The target was the GW domain of the bifunctional autolysin from Staphylococcus aureus.

Target sequence: SPVNVNQSYSIKSGTKLYTVPWGTSKQVAGSVSGSGNQTFKASKQQQIDKSIYLYGSVNGKSGWVSKAYLVDTAK

Starting minibinder, the first template: MSEVEKVIDYAFKNGKSPPEELAELLKILIKKSGDAEKIIKEAEKVLKKRVKDKLLSVPEKQINDFFDDLKEEVLN

Predicted complex (target, then binder):
Amino acid sequence: SPVNVNQSYSIKSGTKLYTVPWGTSKQVAGSVSGSGNQTFKASKQQQIDKSIYLYGSVNGKSGWVSKAYLVDTAK
Amino acid sequence: MSEVEKVIDYAFKNGKSPPEELAELLKILIKKSGDAEKIIKEAEKVLKKRVKDKLLSVPEKQINDFFDDLKEEVLN
């Protein structure tokens, strides 16, 4: 089951957001709007096998995305 | 180990999004074999057995949805 988190990540515009973790192509909730990199504010996390999925919001849209598409906002 | 099993192992080894990678790799196998029904039947059997044996934790609904979507895409 998902756990609560509070973390921001960089995400590229156009990245798909899903209605569920481990989502299929028919379970797309939307995509990241805007241009370039946007801030994805994650509030839930779930691991499925070796993959980590984050639920969050960006530019008024919410959904699940694999952590593989997120970049830490480190320096 | 069969080519289907190797594809499944590869897709789950990465930290990326396995449903997207698995679908891509299975489509490649389907194209090479020319027999989509055989590849899909074997892949579904492997995944469901691994979940039953608790070697994978993907929800059964997502596995069913995955193969329904893949069948729709390749069997028409």

Every structure and binding outcome here was a prediction from a modelled interface, not a measurement.

Mutant 1 carried D9E and P18S. Binder D9, in helix 1, had no steady target contact, while loop residue P18 grazed target W22, S51 and Y53. Incorporating the pair was predicted to leave affinity about the same, and the template stayed. S18 also made only light contact. Binder S17 gained hydrogen bonds to target W22 and S51, but binder F12, K16 and E20 lost contacts, perhaps cancelling the gain.

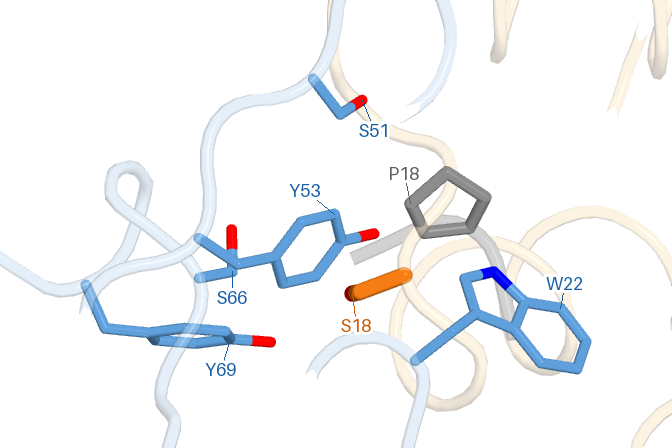
P18S is shown with the old side chain in gray, the new one in orange, and target W22, S51, Y53, S66 and Y69 in blue. Throughout, dashed lines are the polar contacts of just the one model drawn; the description keeps to bonds found in a majority of the models.

Mutant 2 combined G15Y, at a loop glycine without steady contact, and F66H, at a helix 4 ring resting on target W22. The modelled complex appeared far less stable than the template's. No reliable pose emerged. The loop may have needed glycine's flexibility, or histidine may have been too polar beside the tryptophan.

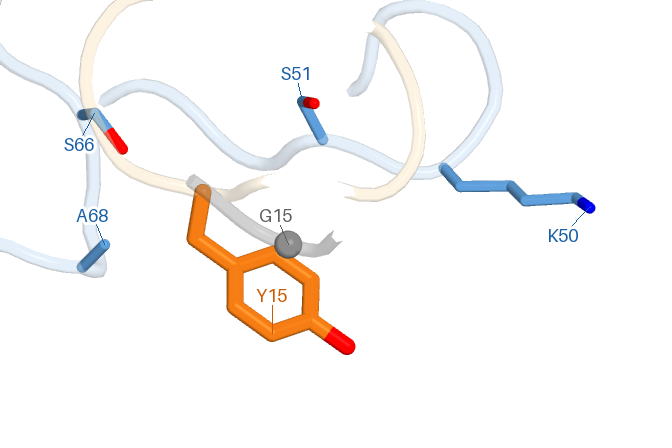
G15Y is shown with target K50, S51, S66 and A68.

Mutant 3 joined P18S to V58I, Q62E and E72K. Binder V58 lay against target W22 and I48, Q62 hydrogen-bonded to target Q27 and the W22 backbone, and E72 formed a salt bridge with target K26. Predicted binding after these edits was far weaker. The binder could not be placed with confidence, leaving the two charge changes as suspects only.

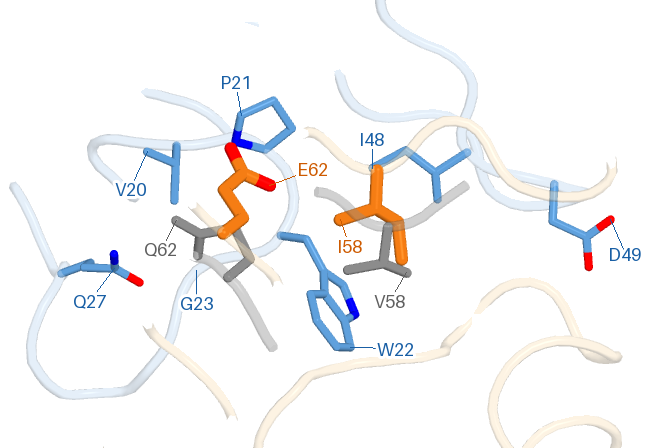
Q62E and V58I are shown with target V20, W22, Q27 and I48.

Mutant 4 paired G15E, at the loop glycine, with P19V in helix 2, where the proline sat against target W22 and G23. What the edits did in the model was sharply reduce binding. No dependable pose remained. Replacing both a glycine and a proline may have distorted the turn into helix 2.

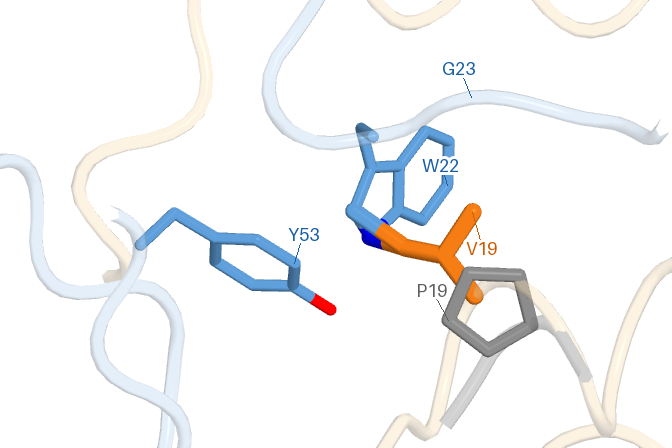
P19V is shown with target W22, G23 and Y53.

Mutant 5 carried F12V, K16I, P18S and N76Q. Binder F12 touched target W22 and K16 touched target A68, while P18 made light contact and N76 nothing steady. Incorporating the set was predicted to reduce affinity. V12 lost the tryptophan, probably for lack of reach. New backbone hydrogen bonds formed to target K50, S51 and Y53, but bonds to target Y18, D49 and Q27 were lost.

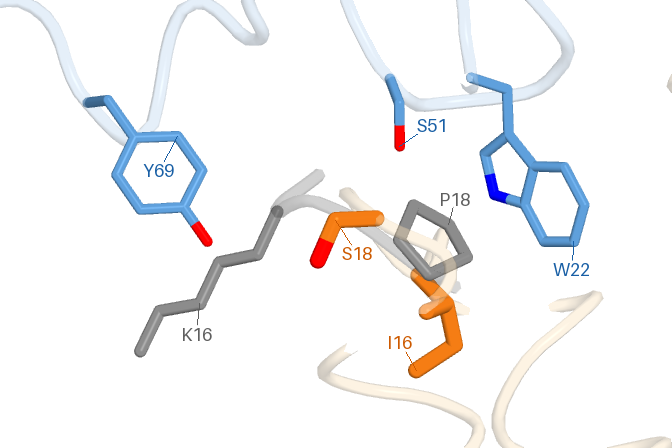
K16I and P18S are shown with target W22, S51 and Y69, the old binder overlaid on the new pose.

Mutant 6, V58F with F66Y, enlarged two binder residues that met target W22. The modelled complex appeared less stable than the template's. Both new rings kept their partners, but the binder shifted, possibly to accommodate their bulk. Its Q62 no longer lay against target W22, and its D9 approached the like-charged target D49.

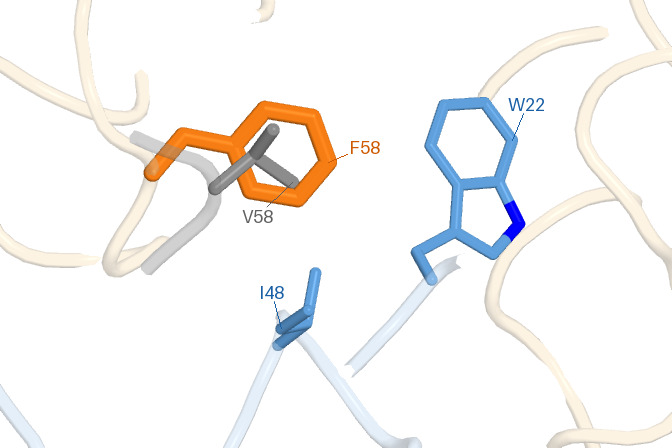
V58F is shown with target W22 and I48, the old binder overlaid on the new pose.

Mutant 7 carried Q62E alone, replacing the amide that bonded to target Q27 and the W22 backbone. Predicted binding after the edit was far weaker. There was no trustworthy pose. Charged glutamate cannot donate hydrogen bonds as glutamine does, which may have mattered in this template's arrangement.

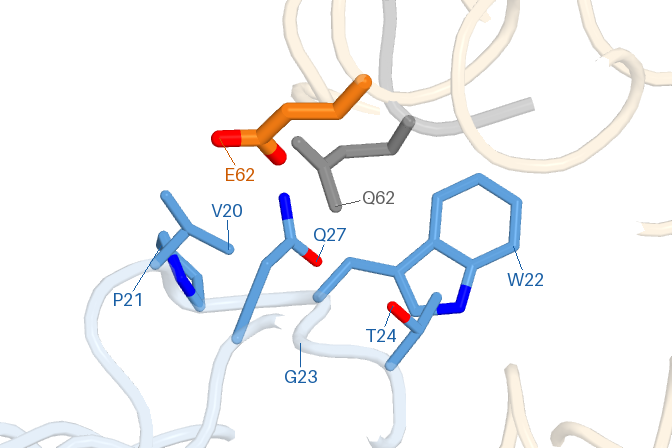
Q62E is shown with target V20, W22, T24 and Q27.

Mutant 8 combined P19L, at the proline against target W22 and G23, with D69Y. Binder D69 had a hydrogen bond to target T24 and a salt bridge to target K26. What the pair did was greatly reduce predicted binding. The model settled on no clear pose. Crowding at the proline's site and loss of the charge pair were both plausible causes.

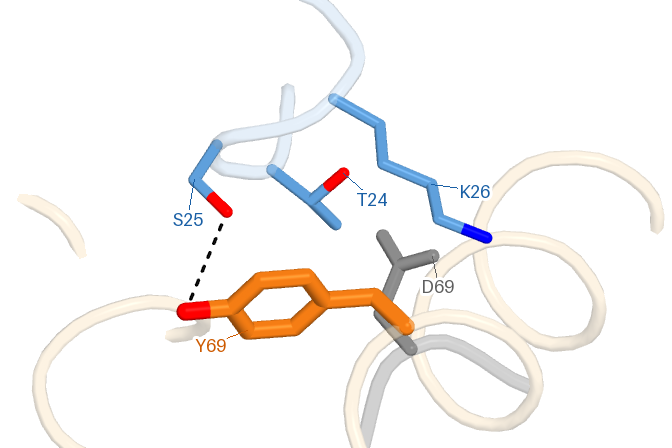
D69Y is shown with target T24, S25 and K26.

Mutant 9 carried P18S, V58I and Q62E, all at positions around target W22, plus L55G, at a loop leucine that brushed target D49. The modelled complex appeared far more stable than the template's, and this mutant became the template. Binder S18 lay against target Y53 and bonded to it through the backbone. I58 kept target W22 and I48, and E62 rested on target V20 and W22. Binder S17 gained hydrogen bonds to target W22 and S51, although F12 left the tryptophan.

Mutant 3 had differed only in carrying E72K instead of L55G. A more flexible loop may therefore have let the shared edits settle, including the glutamate that had fared so poorly alone.

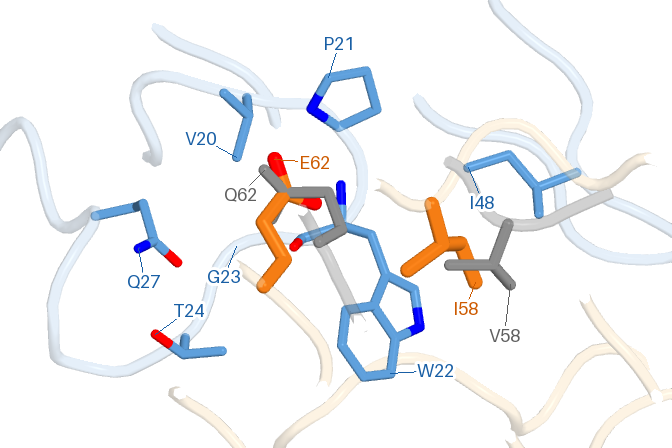
Q62E and V58I are shown with target V20, W22, T24, Q27 and I48.

Mutant 10 carried F12Q, P19F, L56I and E62S. Binder F12 now touched target D49, P19 spanned target W22 to T24, L56 met target I48 and D49, and E62 met target V20 and W22. Predicted binding afterwards was far weaker. No credible pose was found. Phenylalanine may have been too large for the proline's site, though the other edits could also have cost packing.

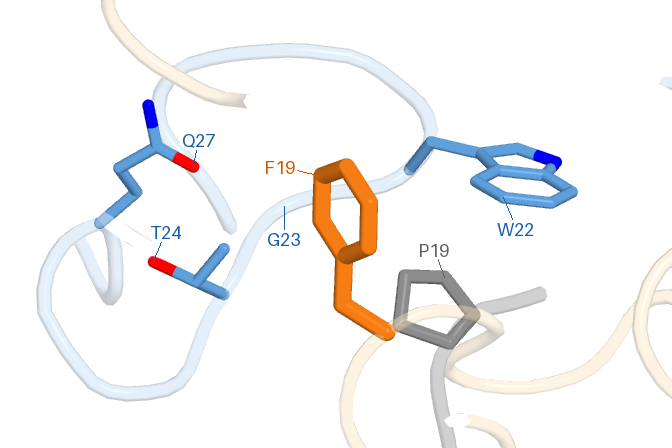
P19F is shown with target W22, G23, T24 and Q27.

Mutant 11 paired I28E, at a helix 2 position without steady target contact, with L56P, at the leucine on target I48 and D49. What the edits probably did was reduce predicted binding. P56 held neither partner, which may have outweighed new hydrogen bonds to target S51 and Y18. I28E might also have disturbed the binder's fold.

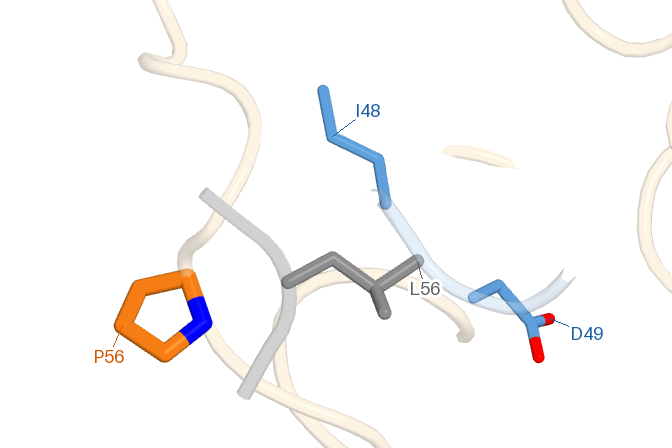
L56P is shown with target I48 and D49.

Mutant 12 carried F12R, K16S, L56K and K61G. Binder F12 and L56 both met target D49, while K16 and K61 grazed target S51 and Q27, respectively. Incorporating these edits was predicted to reduce affinity. R12 formed a salt bridge with target D49 and the S16 backbone bonded to target S51, but binder R50 and D69 lost their salt bridges. K56 and G61 made no steady contact. The new polar contacts apparently could not replace those bridges and the leucine's packing.

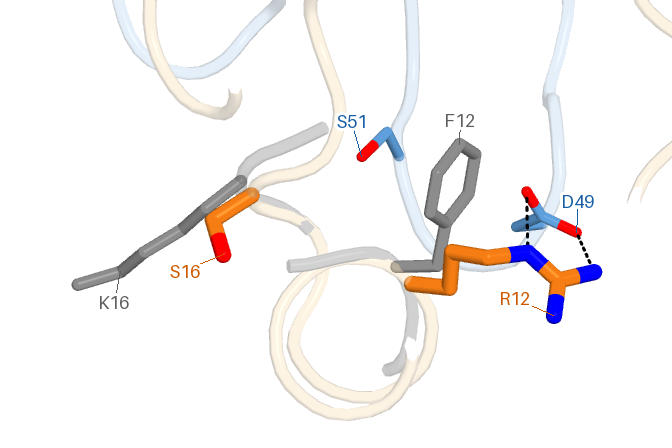
F12R and K16S are shown with target D49 and S51.

Mutant 13 carried S57Y, at a loop serine that skimmed target Q46 and I48. The modelled complex appeared about as stable as the template's, and the edit was not kept. The tyrosine lay against target P21 and Q46, suggesting that extra contact there was worth little.

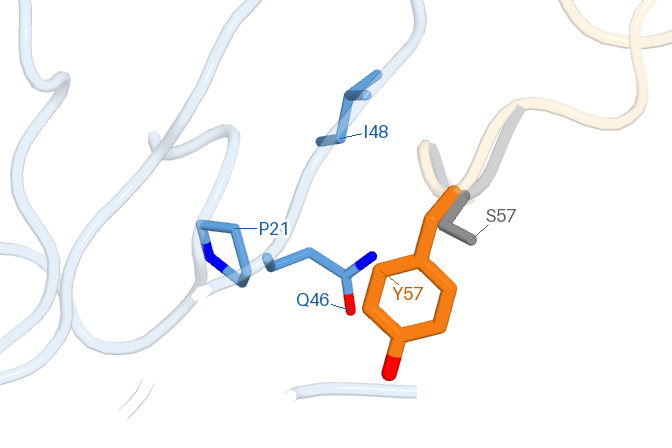
S57Y is shown with target P21, Q46 and I48.

Mutant 14 combined I58V and E62Y. Both old residues touched target W22, with I58 also on target I48 and E62 on target V20. Predicted binding after the edits was weaker. All those partners remained and Y62 added target Q27, so the contacts did not explain the loss.

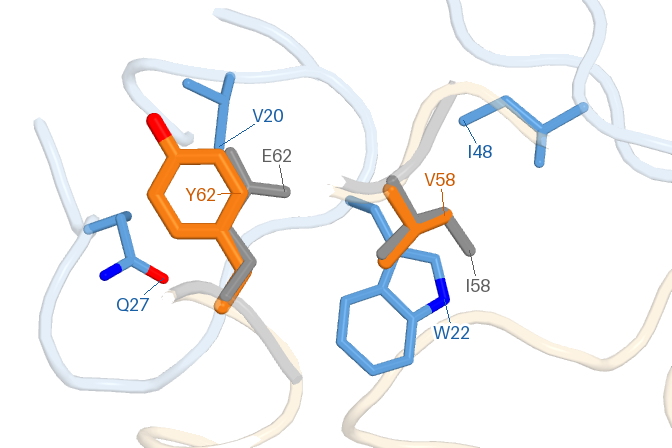
E62Y and I58V are shown with target V20, W22, Q27 and I48.

Mutant 15 carried E20I and E62N. Binder E20 hydrogen-bonded to target Y69, and E62 lay on target V20 and W22. What the pair did was leave predicted binding about as it was, so the template stayed. Both new side chains made only glancing contact, while binder F66 gained target T24. Neither acid seemed essential.

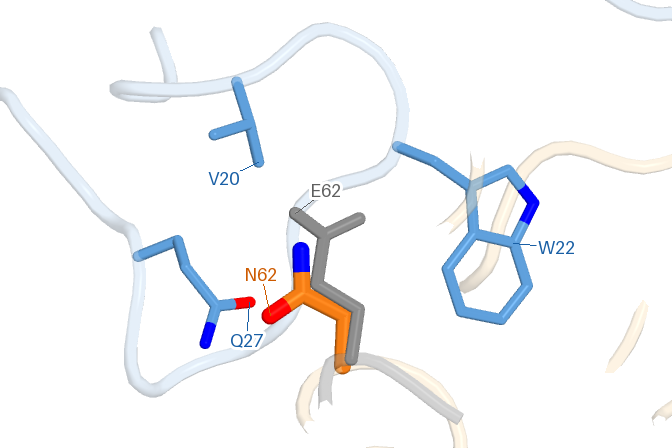
E62N is shown with target V20, W22 and Q27.

Mutant 16 paired S17T with E62S. Binder S17 bonded to target W22 and S51, and E62 covered target V20 and W22. Incorporating both was predicted to reduce affinity. T17 kept the bonds, but S62 no longer reached target V20. Binder P19, L47 and R50 also lost contacts with target T24, W22 and D49, respectively, suggesting a wider loosening.

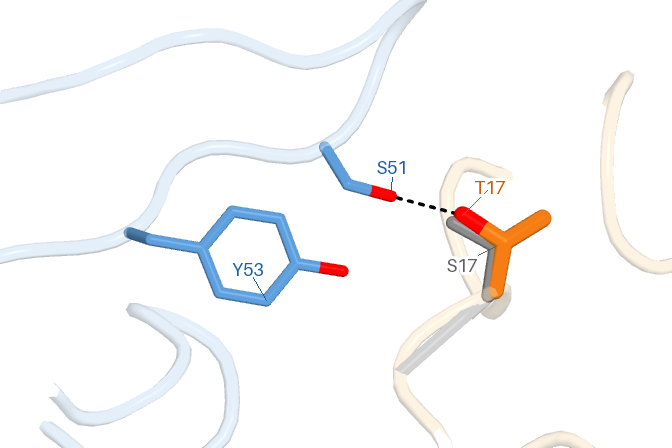
S17T is shown with target S51 and Y53.

Mutant 17, S17I with S18G, replaced the serines that bonded to target W22, S51 and Y53. The modelled complex appeared about as stable as the template's, and neither edit was kept. I17 retained the backbone bond to target W22, while G18 made only faint contact. New backbone bonds from binder K13 and G15 to target K50 and S51 may have compensated.

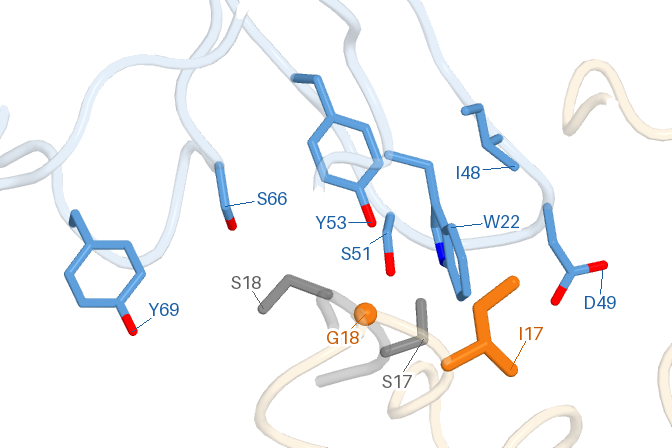
S17I and S18G are shown with target W22, S51 and Y53.

Mutant 18 carried D9E and E72K, at helical positions without steady target contact in this template. Predicted binding after the edits was stronger, and this mutant became the template. E9 still had no steady partner, and K72 sat near the like-charged target K26. The contacts did not account for the gain.

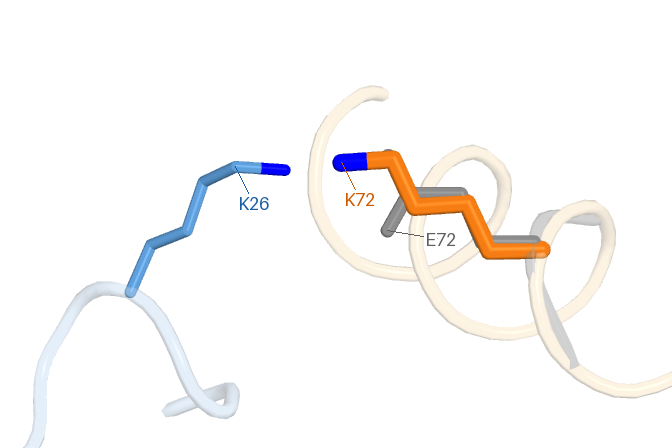
E72K is shown with target K26.

Mutant 19 carried A23L, at a helix 2 alanine with no steady target contact. What the edit did was slightly boost predicted binding, and it was kept. The leucine gained no steady contact either, so any benefit was probably indirect, perhaps through packing within the binder.

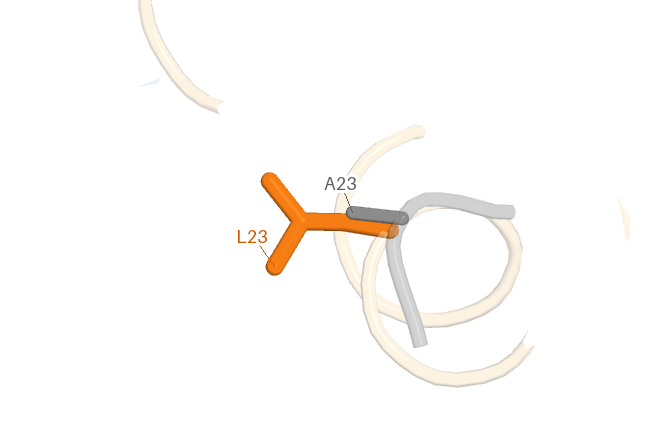
A23L is shown with no target residue close enough to draw.

Mutant 19 was the best design overall, predicted to bind far better than the start. It carried D9E, P18S, A23L, L55G, V58I, Q62E and E72K.

Final sequence: MSEVEKVIEYAFKNGKSSPEELLELLKILIKKSGDAEKIIKEAEKVLKKRVKDKGLSIPEKEINDFFDDLKKEVLN

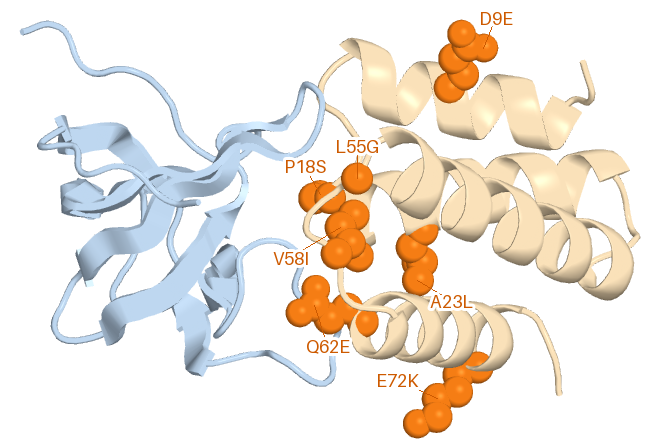
The final complex is shown with the target in pale blue, the binder in pale orange and the side chains changed from the start as orange spheres.

The predictions favored a binder that surrounded target W22 with the nonpolar P19, L47, I58 and F66, together with the side chain of E62. Beside these, binder L56 covered target I48 and D49, and binder F12 and R50 met D49 through packing and a salt bridge. Binder S17 and S18 supplied hydrogen bonds to target W22, S51 and Y53, largely through the backbone, and tolerated joint replacement. Acidic residues on helix 4 suited the target's polar T24 to Q27 stretch: binder D65 bonded to target Q27, D68 paired with target K26, and D69 bonded to target S25.

The predictions disfavored mutants that replaced binder F12, G15, P19, L56 or F66, or put an aromatic ring at position 58 or 62, although each of these edits came with others. They favored glutamate at binder position 62 only alongside S18, G55 and I58, and argued against introducing it alone.